The target is an S23 ribosomal protein from the Bacteroidota/Chlorobiota group, represented by this sequence: MSESKKIGNITFEDLEVYKLTLAFTIKIFDLLNEKQFEREFSFKDQLKRATLSISNNIAEGFERETDKEYIRFLYFSKGSAGEVRNILNILKETNYINEDKWLL

The starting nanobody, numbered sequentially along its chain, is: EVQLVESGGGVVQPGGSLRLSCAASGSISRASIMAWYRQAPGKQRELVALILSNFVLMSADSVKGRFTISRVNAKDTVYLQMNSLRPEDTALYYCYMLQRRGGDFREYWGQGTLVTVSS

Predicted complex (target, then binder):
Amino acid sequence: MSESKKIGNITFEDLEVYKLTLAFTIKIFDLLNEKQFEREFSFKDQLKRATLSISNNIAEGFERETDKEYIRFLYFSKGSAGEVRNILNILKETNYINEDKWLL
Amino acid sequence: EVQLVESGGGVVQPGGSLRLSCAASGSISRASIMAWYRQAPGKQRELVALILSNFVLMSADSVKGRFTISRVNAKDTVYLQMNSLRPEDTALYYCYMLQRRGGDFREYWGQGTLVTVSS
């Protein structure tokens, strides 16, 4: 039997998708502390900003009153995830990371 | 309300493939997030893959390159294509849905479909 649970008076911190993007963000920040990035300030800044935008857009969408606005911010988060994926692809192609470690 | 019904589980040899399906029955929100989770005996339930609307957002490190989540836009059905299966993939696989309707959030869990990978 399927089970359901109504979530009343929740915060976006309770959403599974938020928890997962937070965990992913922590992994990205840990990656950027590795020695090959010690002097790569531009990549670090760009990747940090894009990664934070994933969770920021989810959080903002949760706080919107209408379903239409909620969906819109989820699509903004999708765009930020695409930006992160592009940067990671570039880092892979330039041998800063290997392919099997990072997927989004 | 909505019920999630998983199917496609079974017994398969290492290196084999399975495709899991999760169909929603009942009233479906236009805005939904769907995912696959799994729970192996004696372990905590873990995310396998997550899809936002029709866009894949995340998959677990342990299944990268082997499992693919997908969703058909015309249906509220989500799939998990599992390739190159390993014994450690043996678990009860659960479908998950988060939907929003008029400011309310509801989480739905299916009952699970068993996947056994053994010789």

All structures and outcomes here are computed, reflecting a model's assessment of the interface rather than any measurement of binding.

The first step makes the changes L57M+L98I+R101N in the binder. L98 rests against target L15, while L57 only grazes target T21, A81 and L104, and R101 grazes target D67. The variant ranks worse, and the starting design remains the incumbent. It cannot be placed reliably on the target, so no contacts explain the loss.

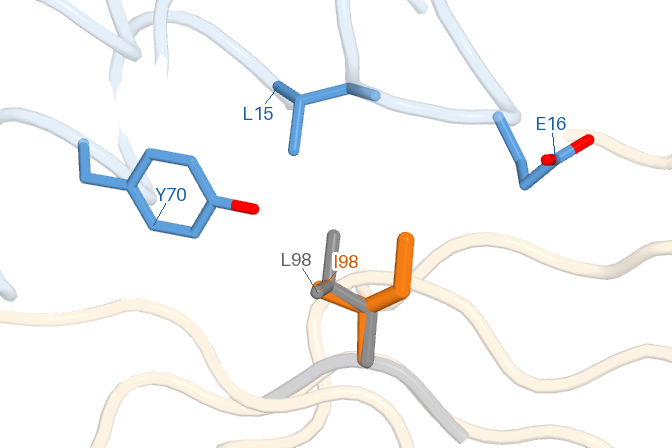
L98I is overlaid on the earlier pose, with the old side chain in gray, the new in orange, and target L15, E16 and Y70 in blue. Here and below, any dashes link polar atoms that lie close in one sampled model; the text follows the consensus of the predictions, so the two can differ.

Step 2 introduces F55W+M58S in CDR2, where F55 contacts target K78, A81 and R85, and M58 contacts target L20 and F24. The modelled interface improves greatly, and both changes are carried forward. W55 keeps target K78 and A81 and trades R85 for I54, S77 and L104, whereas S58 retains only target L20. The larger indole plausibly fills its site more completely, although neither change is tested alone. The gain comes despite the loss of a salt bridge between binder D61 and target K27.

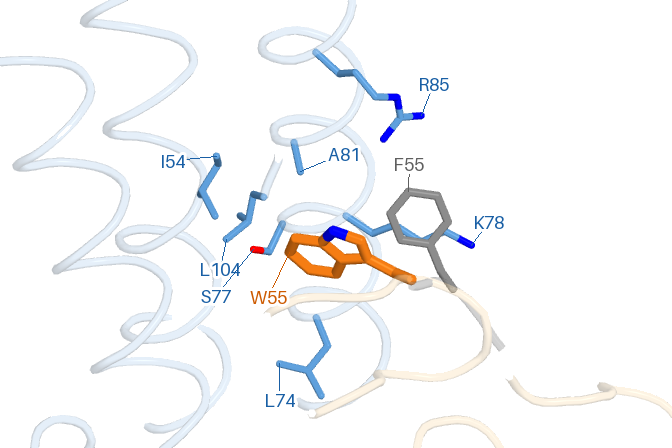
F55W is shown among target I54, S77, K78, A81, R85 and L104.

Step 3 tries S58R+R100E. S58 touches target L20, and R100, in CDR3, hydrogen-bonds to the target backbone at F62, R64 and E65, forms a salt bridge with D67 and lies against Y70. The pair is computed to be strongly unfavorable, and no dependable binding mode emerges. Glutamate cannot donate those hydrogen bonds and would probably repel target D67, though R58 may also contribute.

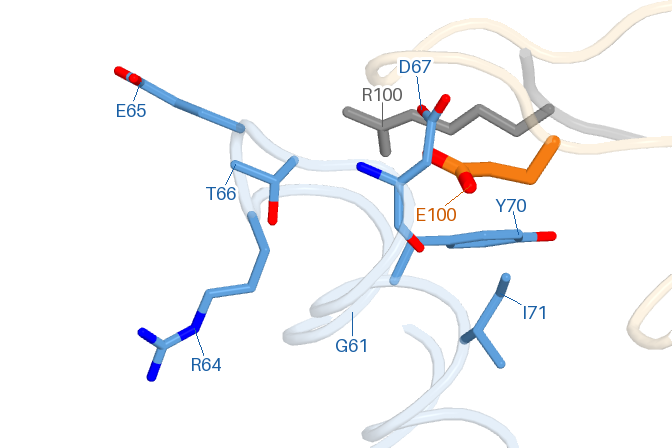
R100E is overlaid on the earlier pose near target R64, E65, D67 and Y70.

Step 4 combines L52F+L98Y+D104L. Beforehand, L52 contacts target L74, L98 only brushes target I7 and L15, and D104 forms a salt bridge with target K6. The result is a better predicted binder and becomes the incumbent. F52 spans target L74, Y75 and K78, Y98 settles against target L15, and binder L104 stays against target K6 without the charge pairing. Broader aromatic contact may outweigh the lost salt bridge, but the credit cannot be divided.

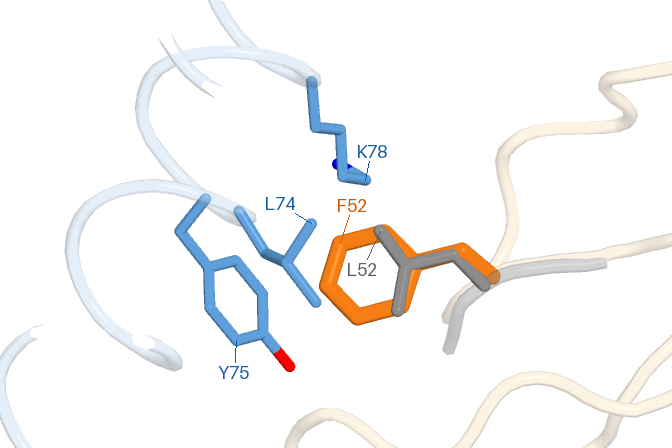
L52F appears beside target L74, Y75 and K78.

In step 5, S53D+L57T replaces a serine lying against target K78 and a leucine lying against target V17. This variant ranks far worse, and its position on the target is uncertain. Aspartate might seem to suit a neighboring lysine, but the cost of partly burying a charge, or of shortening the nonpolar side chain at 57, may dominate.

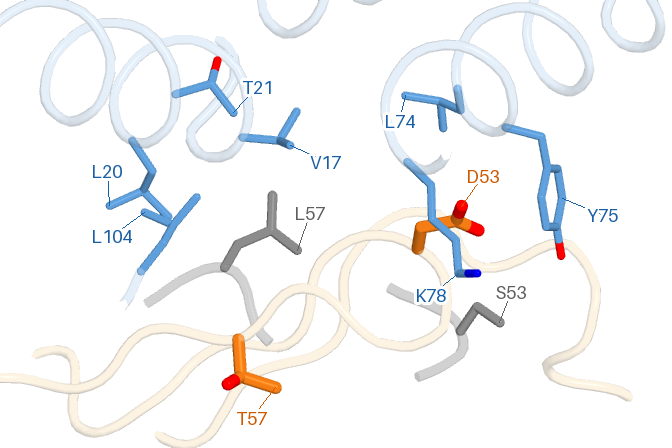
S53D+L57T is overlaid on the earlier pose with target V17, L20, Y75 and K78.

Step 6, W55L+S58Y, alters the tryptophan nestled among target T21, I54, S77, K78, A81 and L104, and the serine beside target L20. The modelled interface deteriorates sharply, leaving no trustworthy arrangement. Leucine would likely underfill the tryptophan's site, and tyrosine may be too bulky for position 58.

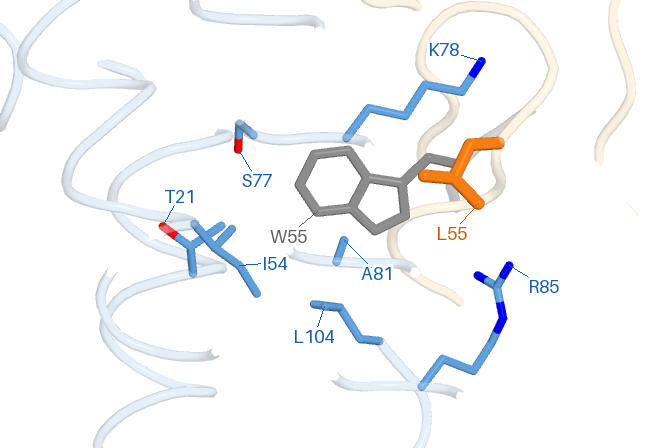
W55L is shown with target T21, I54, S77, K78, A81 and L104.

Step 7 makes L50W+G102P. L50 lies against target E16 and L20, and the backbone of G102 hydrogen-bonds to target D67. These changes are expected to reduce affinity greatly. Without a reliable complex the cause is conjectural: tryptophan may crowd the target helix, while proline lacks an amide hydrogen and restricts the shape of CDR3.

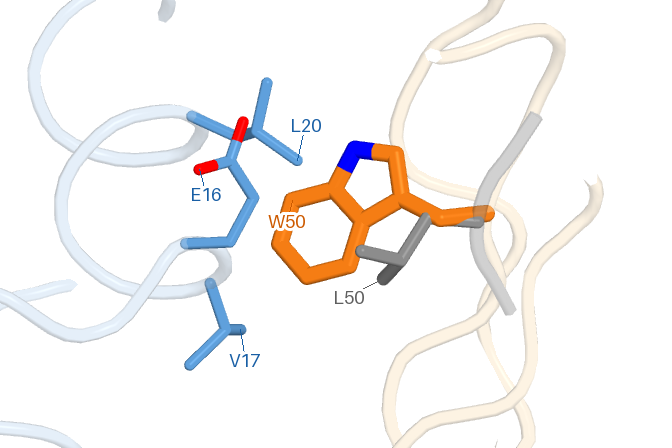
L50W is overlaid on the earlier pose beside target E16, V17 and L20.

Step 8 applies N54G+Y98R+F105K. N54 hydrogen-bonds to target K78 and Y98 contacts target L15. F105 pairs its backbone with target I7 and sets its ring among I7, I10, L15, F62 and Y70. A much poorer predicted binder results, with no well-defined placement. Bringing positive charges onto a largely nonpolar patch is a likely cause, perhaps compounded by removal of the asparagine.

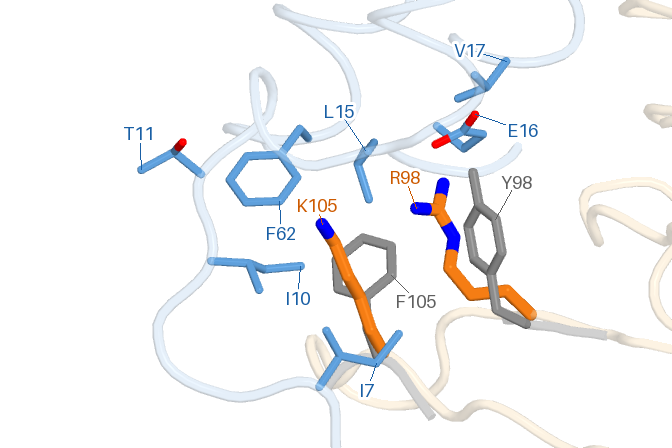
Y98R+F105K is overlaid on the earlier pose near target I7, I10, L15 and F62.

Step 9 tests V56I+R100K+G102D. V56 has marginal contact with target L104, R100 engages the target's backbone at F62, R64 and E65 as well as D67 and Y70, and G102 bonds to target D67. The combination is computed to be unfavorable. I56 remains peripheral. K100 still touches target D67 and Y70, but loses the salt bridge and keeps a backbone bond only to R64. D102 preserves its backbone bond while placing a negative charge near target D67. Both that repulsion and lysine's inability to reproduce arginine's hydrogen bonding could matter.

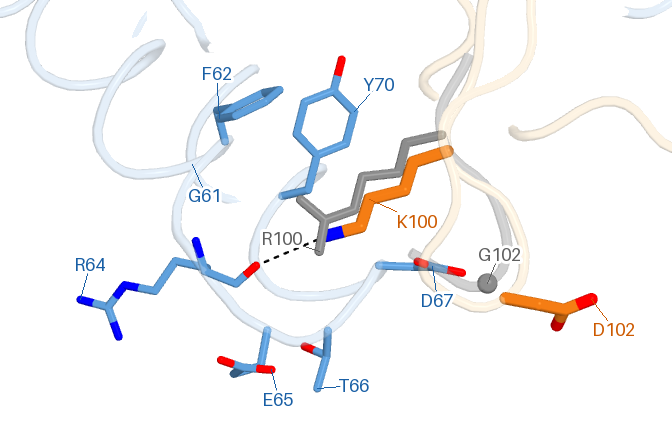
R100K+G102D is shown with target F62, R64, E65, D67 and Y70.

In step 10, L50V+N54Q+R100W changes the leucine against target E16 and L20, the asparagine bonded to target K78, and the arginine paired with target D67. The design ranks far worse and yields no credible complex. Loss of the arginine's polar network again offers an explanation, although the accompanying changes prevent a firm assignment.

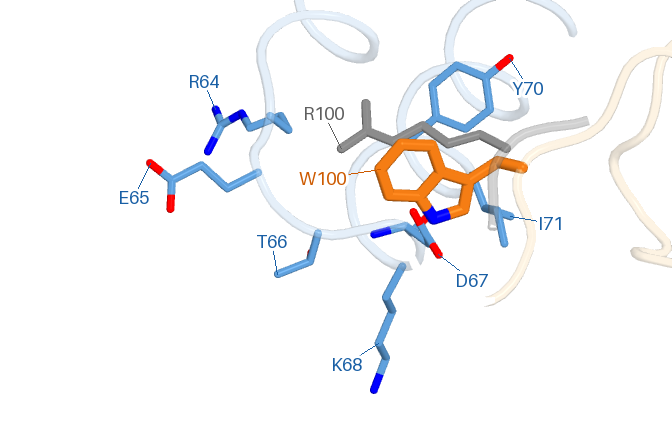
R100W is overlaid on the earlier pose among target R64, E65, D67 and Y70.

Step 11 introduces F52P+L104F, where F52 covers target L74, Y75 and K78, and binder L104 touches target K6. A large drop in affinity is expected. F104 maintains the contact with target K6, but P52 makes no persistent contact, and binder L50 and W55 lose target E16 and T21, respectively. Proline probably costs the aromatic contact surface and disturbs CDR2 as well.

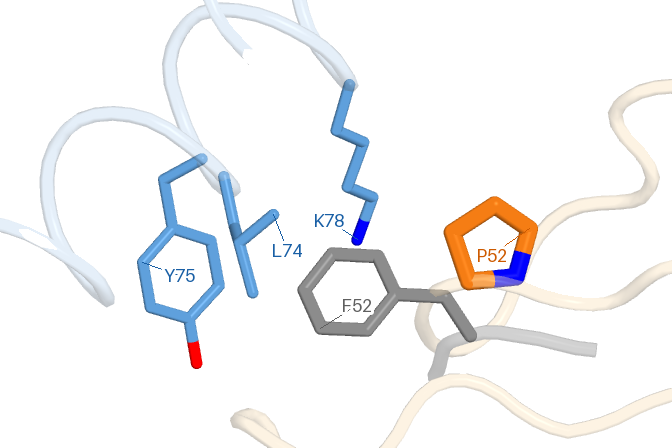
F52P appears with target L74, Y75 and K78.

Step 12, A31N+F52L, changes the same phenylalanine together with a CDR1 alanine that touches target I71. The modelled interface deteriorates markedly. N31 keeps target I71 and adds contact and a hydrogen bond with Y75, while L52 reaches only target L74. Since position 31 gains interactions, the missing ring at 52 is the likelier cause, though binder R30 also loses target I71.

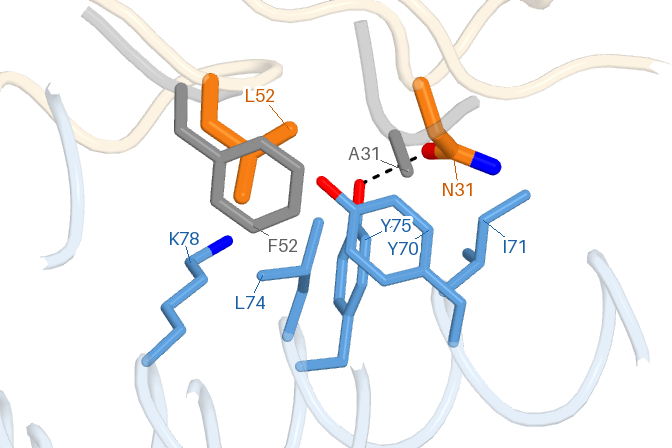
A31N+F52L is shown against target I71, L74, Y75 and K78.

Step 13 makes F105P+Y108H. F105 occupies the nonpolar patch around target I7 and F62, and Y108 rests on target S4. The pair is computed to be highly unfavorable, and the binding geometry is unresolved. Proline would remove both the ring and the amide hydrogen available for backbone pairing with target I7, which may suffice whatever H108 contributes.

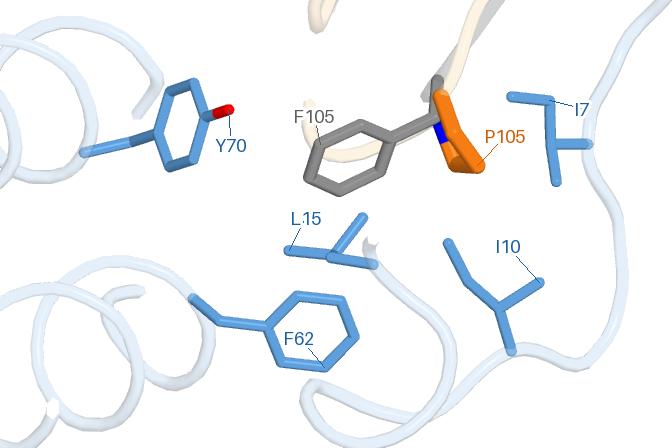
F105P is overlaid on the earlier pose with target I7, I10, L15, F62 and Y70.

Step 14 tries A31N+I33M in CDR1, where A31 touches target I71 and I33 has no consistent partner. The variant ranks better and becomes the incumbent. N31 again hydrogen-bonds to target Y75, M33 reaches target V17 and L74, and binder F52 gains target I71. The longer, flexible methionine appears to close a gap that isoleucine leaves open. Because A31N and the lost R30 contact recur here in an improved design, the decline in step 12 more probably stems from F52L.

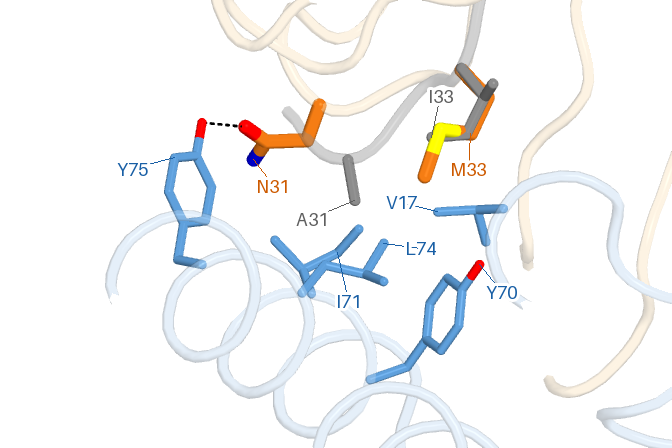
A31N+I33M is shown beside target V17, I71, L74 and Y75.

In step 15, Y98R+R101Y replaces the tyrosine against target L15 and an arginine that only skims target D67. This is a far poorer predicted binder, with no dependable orientation. As in step 8, arginine at 98 may suit its nonpolar neighbor badly, here even with F105 intact, although an effect of Y101 cannot be excluded.

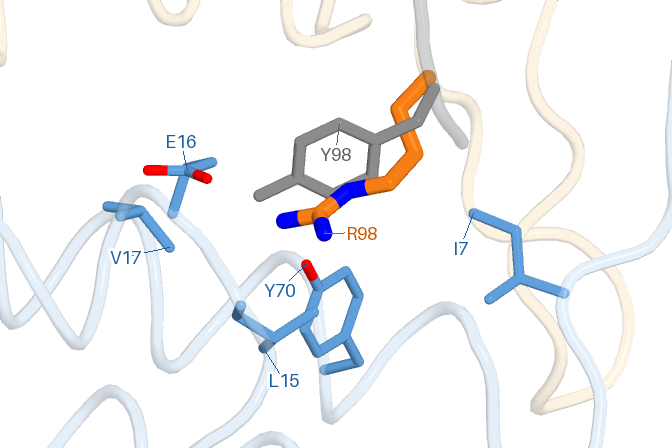
Y98R is overlaid on the earlier pose near target I7, L15, E16 and V17.

Step 16 applies S53Q+R106G. S53 now touches and hydrogen-bonds to target Y75, and R106 lies against the similarly charged target K6. The modelled interface is essentially unchanged in quality, so the incumbent stays. Q53 contacts target Y75 without the hydrogen bond, binder N31 loses its own bond to that tyrosine, and G106 merely brushes target E3 and S4. Relief of charge repulsion and a new backbone bond between binder E107 and target E3 may offset the losses.

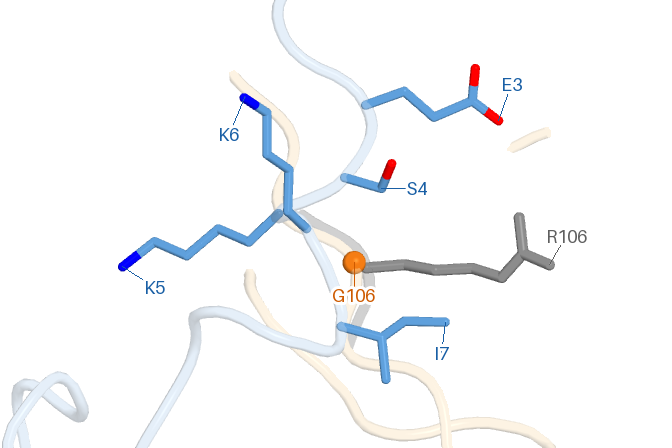
R106G appears alongside target E3, S4, K5, K6 and I7.

The best design overall is that of step 14, which carries A31N+I33M+L52F+F55W+M58S+L98Y+D104L and ranks far better than the start: EVQLVESGGGVVQPGGSLRLSCAASGSISRNSMMAWYRQAPGKQRELVALIFSNWVLSSADSVKGRFTISRVNAKDTVYLQMNSLRPEDTALYYCYMYQRRGGLFREYWGQGTLVTVSS

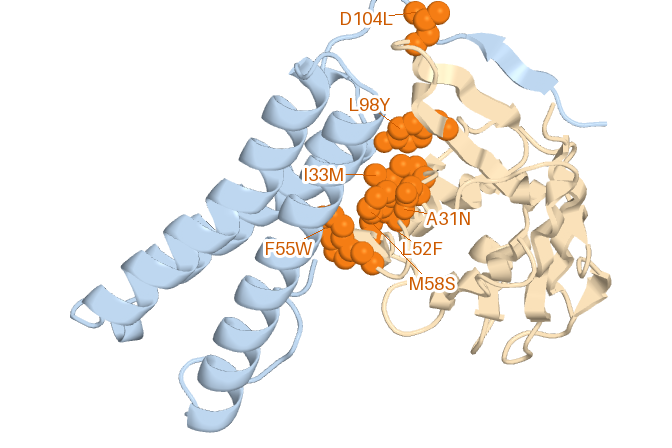
The whole final complex shows the target in pale blue and the binder in pale orange, with side chains that differ from the start as orange spheres.

The predictions favor a binder that covers this target's helices with aromatic and other nonpolar side chains, although every preference is inferred from changes made in combination. In CDR2, they favor tryptophan at 55, among target I54, S77, K78 and A81, and phenylalanine at 52, over target L74 and Y75, supported by leucines at 50 and 57. In CDR1, asparagine at 31 offers target Y75 a hydrogen bond, and methionine at 33 bridges target V17 and L74. In CDR3, the preferred residues are arginine at 100, for target D67 and the adjacent backbone, tyrosine at 98, against target L15, and phenylalanine at 105, in the nonpolar patch around target I7. The backbone at binder positions 105, 107 and 109 also pairs with the target's N-terminal strand.

Glutamine at 53 and glycine at 106 appear tolerated together. The predictions disfavor designs that shrink the rings at 52 or 55, replace R100 even with lysine, place positive charge at 98 or 105, put very bulky residues at 50 or 58, or introduce proline at 52, 102 or 105.